Nanobody design against the sulfurtransferase TusD

Target, TusD from Sodalis glossinidius: MSLDYCLMVTGPAYGNQRASSALQFARALLECGHRLGTVFFYQDGVHNANRLSAPAGDEVDLVRAWHELAQQHQVALHVCAAAALRRGVTDALQASLLKRSGENLQPGFELSGLGSLVQAALGCDRFIQF

Starting nanobody, numbered sequentially along its chain: QVQLQESGGGLVQPGGSLRLSCAASGYTPDFLFLNWVRQAPGEGREWVSGIIVIEDSTYYADSVKGRFTIARDNVKNTLYLLMDSLKSDDTAVYYCARVRTIVNRGPPSVYWGQGTQVTVSS

Predicted complex (target, then binder):
Amino acid sequence: MSLDYCLMVTGPAYGNQRASSALQFARALLECGHRLGTVFFYQDGVHNANRLSAPAGDEVDLVRAWHELAQQHQVALHVCAAAALRRGVTDALQASLLKRSGENLQPGFELSGLGSLVQAALGCDRFIQF
Amino acid sequence: QVQLQESGGGLVQPGGSLRLSCAASGYTPDFLFLNWVRQAPGEGREWVSGIIVIEDSTYYADSVKGRFTIARDNVKNTLYLLMDSLKSDDTAVYYCARVRTIVNRGPPSVYWGQGTQVTVSS
């Protein structure tokens, strides 16, 4: 039986295992033939979308890994705009409006409101928080 | 098993007001999102309003912003939708929907009520 999943990631890319566990779970569910429509990054999870992150040489580049997953499986990667801006993660538009010197949102991610998270969650069979 | 039951719907004239209630009974897990969703005849479901529990914040669809107010009573496990300035376009079955997380292939994450009919006509 194939199910539609939505994931919410609240853990940062580095510093604990929540985001890496979410990525492993995402890969496993897709390998098992399930569908993953949306991964939503909230709270500290917004750091998964920071393309300026520089992992140690022996660490997985989670920011790139999320981008690759989305390209391979057509997964929407949404980042809570309020949580992102508060934590210094921004796209070009918000950087300009806030008079910041640059943008750091990884390609493939999109700033979204919490309403988008709720709509994605209401439309899925399984909603899982990491 | 949680059960959700809506009430408070009915027939109302344009410009009128209604208050919908959604009572939760049975075992109630910790929900992350509490929502009202509506479905007009022959249409898909349209999200109307929600509460994001962890932030205690409310959100509204543009079509109802300024006219509808969502509220909750945690003691009674009841979600409310106060609808003012009703228009014919608001005619629909209104459902409450609540979202929780799961770890694996357990129960569904989304729980729906049975719906309550709201009809706005002169």

Every structure and every effect on binding described here is a computational prediction, not a measurement.

1. T101P, in CDR3, performs about as well in silico as the starting design, which remains the incumbent. The threonine only grazes target F127 and Q129, whereas the proline ring rests against both. Other contacts rearrange, with binder W47 trading target V118 for L122 and binder V99 leaving target A121, so the local gain may simply be offset.

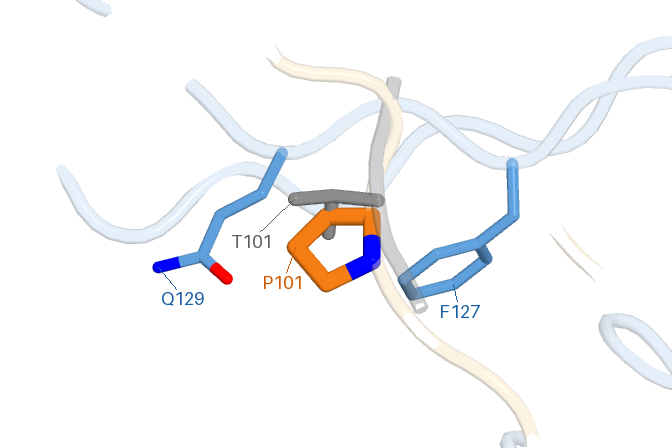
T101P beside target F127 and Q129, with the old side chain in gray, the new one in orange and target residues in blue. Here and below, any dashes link polar atoms that lie close in one sampled model; some don't hold up in repeat predictions, and the text doesn't count them.

2. The CDR3 pair V99L/T101I leaves predicted binding essentially unchanged and is not kept. The isoleucine reaches target M8, F127 and Q129, but the leucine loses the valine's hold on target A121 and F127. The pose shifts, and binder L32 and F33 both come off target F127. The added hydrophobic bulk seems to redistribute the packing without improving it.

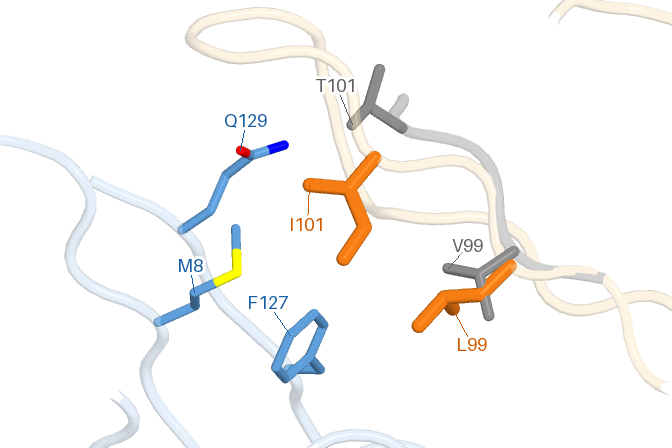
V99L/T101I with target M8, F127 and Q129, the old binder superimposed on the new pose.

3. E55R/R105E reverses a charge in each of CDR2 and CDR3, and the candidate ties with the incumbent in silico. Binder E55 lies against target Y42 and hydrogen-bonds to it, while arginine merely brushes Y42 and Q43. Binder position 105 goes from marginal contact to nothing steady. Either the hydrogen bond is dispensable or new packing, such as binder I102 on target I128, makes up for it.

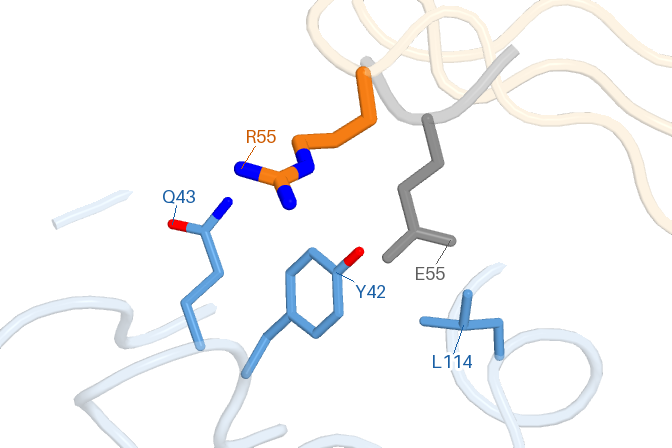
E55R with target Y42, Q43 and L114.

4. With N35Y/N104Q, the nanobody is expected to be a much weaker binder. In the incumbent, N35 of CDR1 sits against V118 on a target helix, and N104 of CDR3 hardly reaches target R126. The candidate has no reliable pose. An aromatic ring crowding the helix is a plausible cause, although the two replacements cannot be separated here.

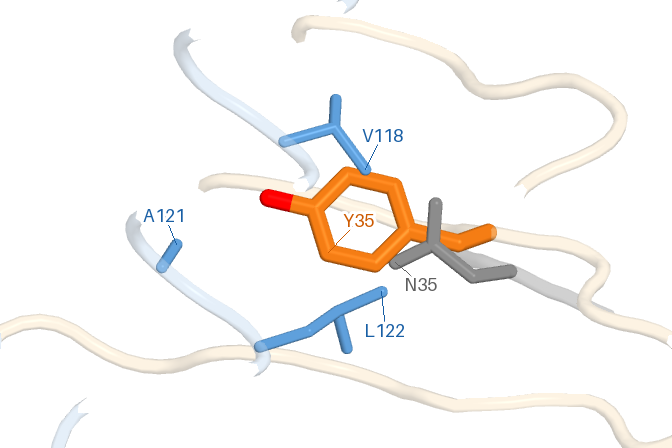
N35Y with target V118, A121 and L122.

5. N35V makes no appreciable difference to predicted binding, so the incumbent stands. Valine, close to asparagine in size, keeps the contact with target V118, suggesting that the amide is not essential. Farther away, binder L32 gains target M8, while binder I102 loses its main-chain hydrogen bond to target F127.

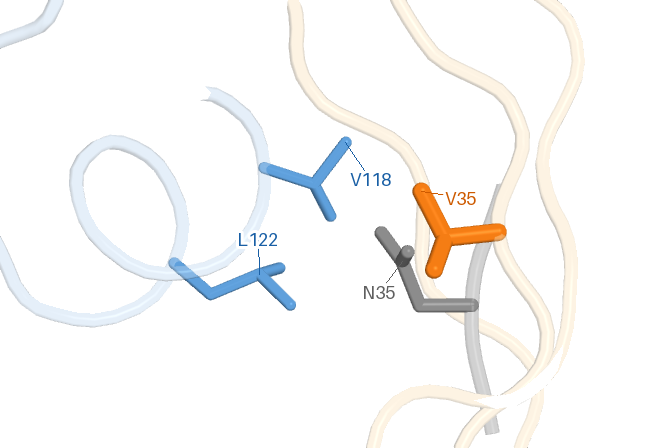
N35V with target V118 and L122.

6. The CDR3 replacement R100M underperforms in silico. The arginine has only a glancing contact with target F127, yet with methionine the nanobody can no longer be placed with confidence. The interface contacts do not explain this, though the arginine might help to shape the loop.

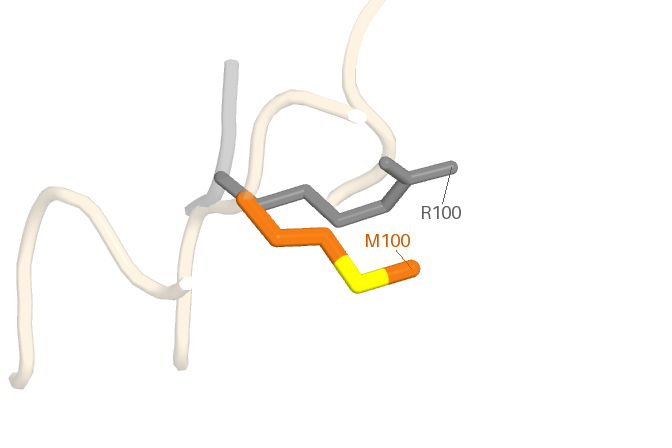
R100M, with no target residue near enough to draw.

7. E55H/S109Y falls far behind the incumbent in silico and yields no dependable complex. Both replacements alter interface residues: E55 in CDR2 hydrogen-bonds to target Y42, and S109 in CDR3 nestles against target R126 and F127 while bonding to the F127 backbone. A tyrosine may not fit where serine approaches the strand so closely, but the histidine could share the blame.

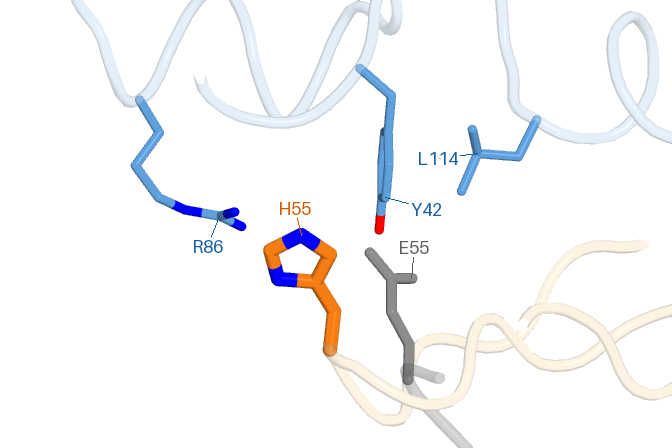
E55H with target Y42, R86 and L114.

8. L32N, in CDR1, is expected to give a weaker binder. The leucine lies against target F127, an aromatic residue on a strand, and the asparagine candidate finds no convincing pose. Since the two side chains are similar in size, the likely problem is a polar amide where the target presents a hydrophobic surface.

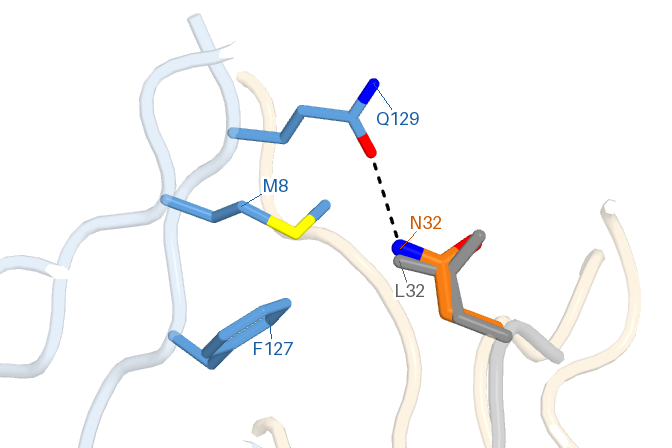
L32N with target M8, F127 and Q129.

9. The candidate carrying T101Q/V110Y, both in CDR3, underperforms by a wide margin in silico. In the incumbent, T101 only skims target F127 and Q129, while V110 makes an aliphatic contact with target L122. No trustworthy pose remains to inspect. Tyrosine could be too large for the valine's place, though the glutamine may also contribute.

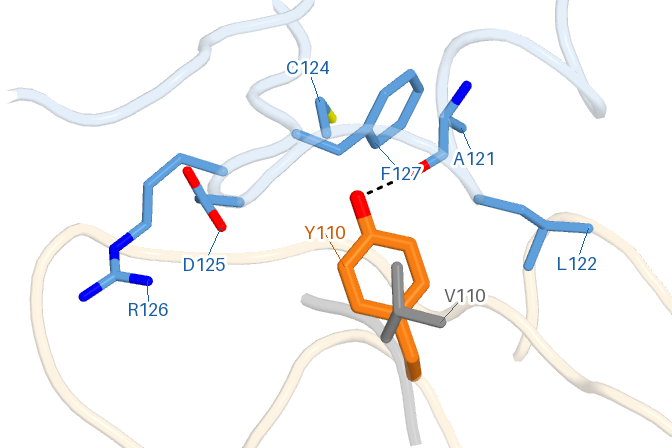
V110Y with target A121, L122 and the stretch from C124 to F127.

10. L32Y/I102D comes out level with the incumbent in silico and is set aside. The tyrosine in CDR1 contacts target M8 in place of F127, so it may retain nonpolar packing that asparagine cannot offer. In CDR3, aspartate gives up the isoleucine's contact with target R126 and its main-chain bond to F127. Neighbouring binder V103 picks up target I128, perhaps in compensation.

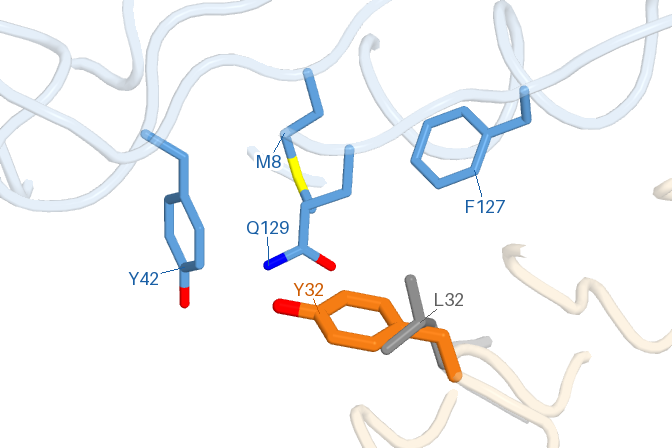
L32Y with target M8, Y42, F127 and Q129.

11. A weaker binder is predicted for N35M. Asparagine fits against target V118, whereas the methionine candidate has no well-defined position on the target. With valine tolerated and the tyrosine-containing pair faring badly, the simplest reading is that there is little room between this part of CDR1 and the helix.

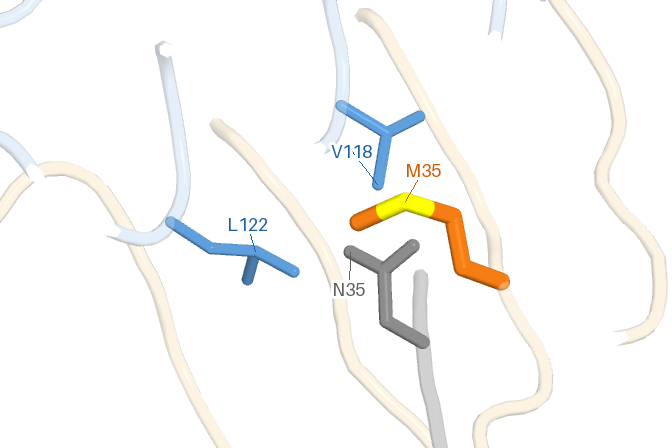
N35M with target V118 and L122.

12. F33A, also in CDR1, underperforms the incumbent in silico. The phenyl ring bridges L117 and A121 on the target helix and F127 on the strand, and without it no binding mode emerges with confidence. A methyl group presumably leaves most of that hydrophobic patch uncovered.

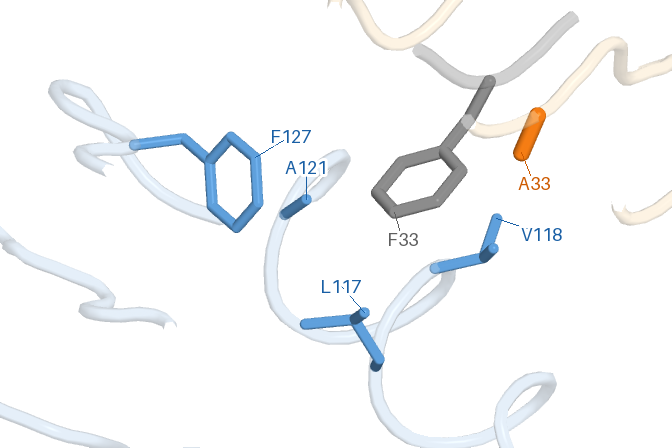
F33A with target L117, V118, A121 and F127.

13. I54A, in CDR2, is expected to be a stronger binder and becomes the incumbent. The isoleucine scarcely meets target Q43, and alanine makes no lasting target contact, so direct interactions do not account for the gain. Removing a bulky side chain at the rim may let the nanobody seat more comfortably.

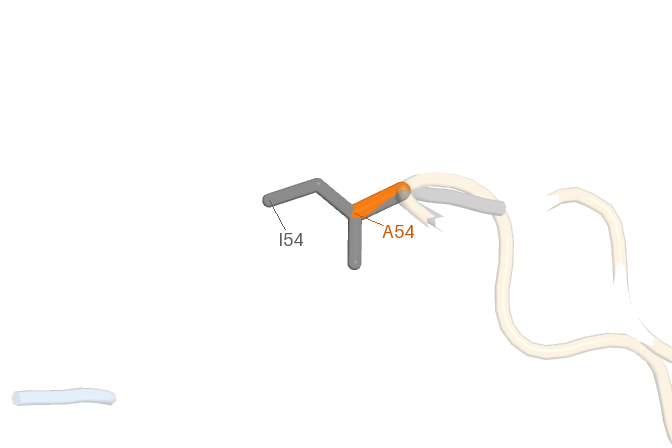
I54A, with the old binder superimposed on the new pose and no target residue near enough to draw.

14. N35V, now on the I54A background, is again neutral in silico and is not carried forward. Either side chain rests on target V118. Additional contacts appear elsewhere, including binder W47 with target L114 and a main-chain hydrogen bond between binder S109 and target D125, but they bring no clear predicted advantage.

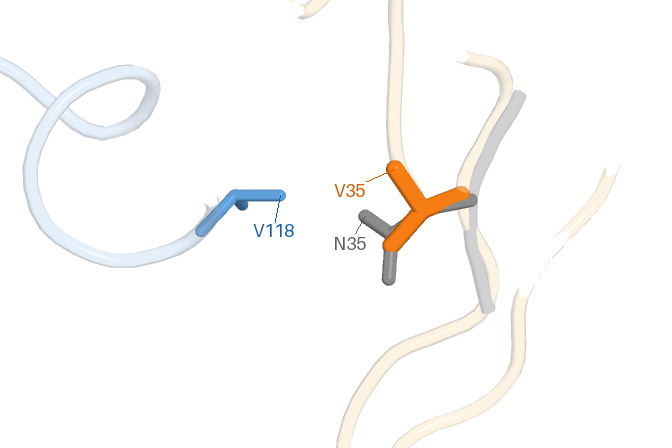
N35V with target V118.

15. T101S slightly outperforms the incumbent in silico and is kept alongside I54A. In the I54A design, the CDR3 threonine hydrogen-bonds to the backbone of target F127 and Q129; serine retains only the bond to Q129. Extra bonding is therefore not the explanation. A hydroxyl without the adjoining methyl may just fit the strand a little more easily.

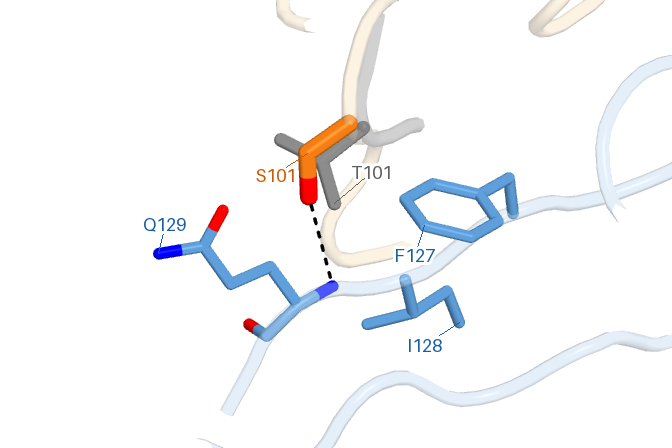
T101S with target F127, I128 and Q129.

16. Adding I102V/R105P in CDR3 gives a candidate expected to bind more strongly, and it takes over as incumbent. Valine preserves the main-chain hydrogen bond to target F127 while dropping the isoleucine's packing against R126. Neither arginine nor proline at binder position 105 holds a steady target contact. Proline could stiffen the loop, and it removes a positive charge, but neither replacement can be credited alone.

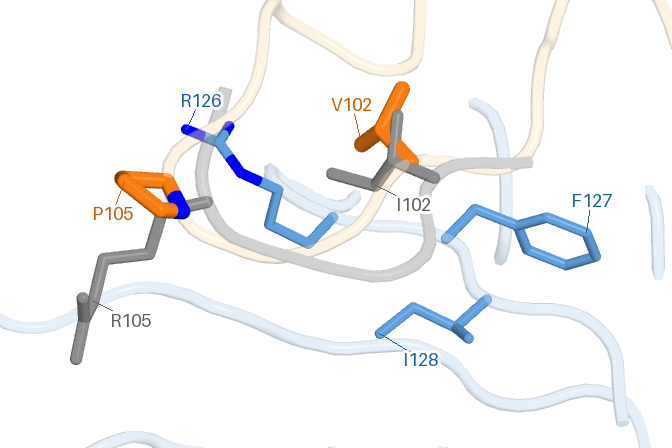
I102V/R105P with target R126, F127 and I128.

17. Predicted binding holds steady with N104D, and the incumbent is retained. The CDR3 asparagine has no persistent partner on the target, and aspartate only just reaches target R126. The charges are complementary, but so loose an encounter probably contributes little. Elsewhere, gains such as binder I52 on target Y42 come with losses such as binder F33 leaving target A121.

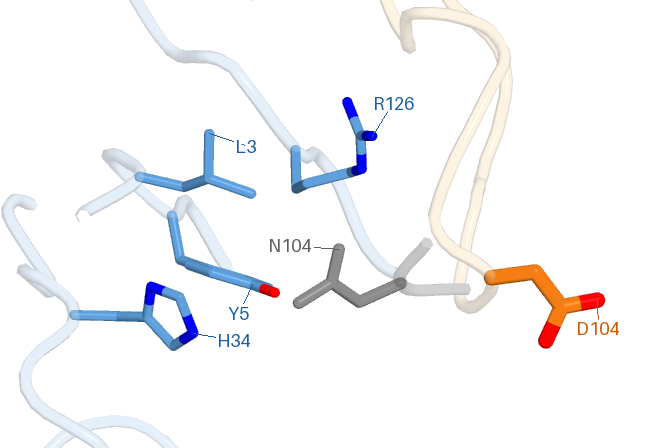
N104D with target L3, Y5, H34 and R126.

18. F33L is expected to weaken binding and is not adopted. The incumbent's phenylalanine spans target M8, L117, A121 and F127, whereas leucine reaches only L117, and binder V99 also loses target L122. Together with the alanine result, this suggests that hydrophobicity alone is insufficient and that the ring's breadth is needed to cover helix and strands at once.

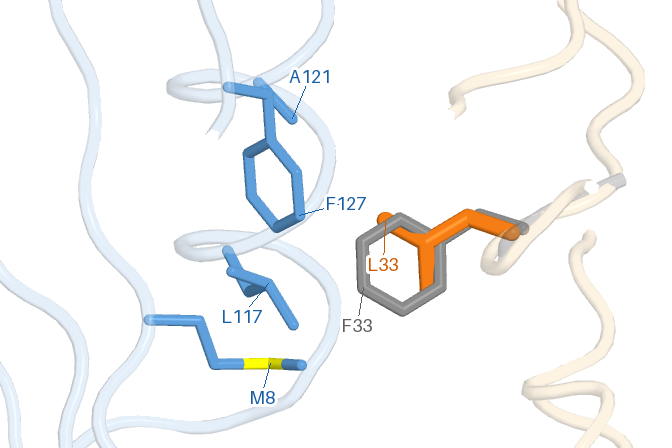
F33L with target M8, L117, A121 and F127.

The best design overall carries I54A/T101S/I102V/R105P. It is expected to be a much stronger binder than the starting nanobody, although its modelled interface is only moderately certain.

Final sequence: QVQLQESGGGLVQPGGSLRLSCAASGYTPDFLFLNWVRQAPGEGREWVSGIIVAEDSTYYADSVKGRFTIARDNVKNTLYLLMDSLKSDDTAVYYCARVRSVVNPGPPSVYWGQGTQVTVSS

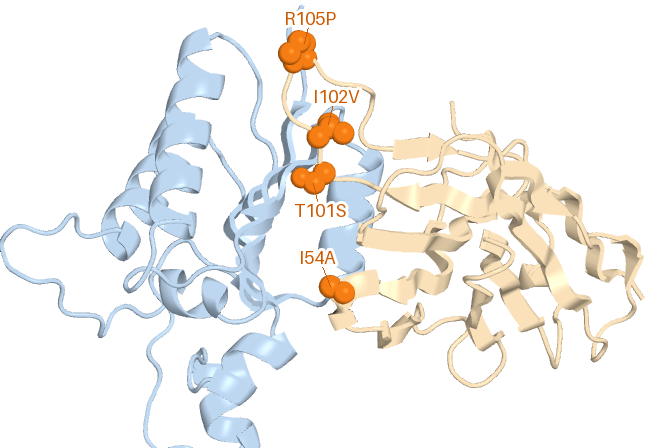
The final complex, with TusD in pale blue, the nanobody in pale orange and the side chains that differ from the start as orange spheres.

Against TusD, the predictions favor a binder that covers the hydrophobic helix face from L114 to L122 and the adjacent strand surface around F127. The clearest preference is for an aromatic ring at binder position 33, supported by a side chain capable of nonpolar packing at 32 and a compact one, asparagine or valine, at 35. Binder W47, I52, Y59, V99 and V110 complete the cover of the helix, though none is tested by a single replacement. Binder E55 hydrogen-bonds to target Y42 and Q43, but may be replaceable.

Along the target strand from R126 to Q129, the predictions favor close hydrogen bonding from small CDR3 residues: the hydroxyls of S101 and S109 and the main chain of V102 and G106. At the binder's rim they favor alanine at 54 and, in combination with V102, proline at 105. They argue against shrinking binder F33, placing asparagine at 32, putting a long side chain at 35 or exchanging R100 for methionine. Tyrosine at binder position 109 or 110 also looks best avoided, although that evidence comes only from paired replacements.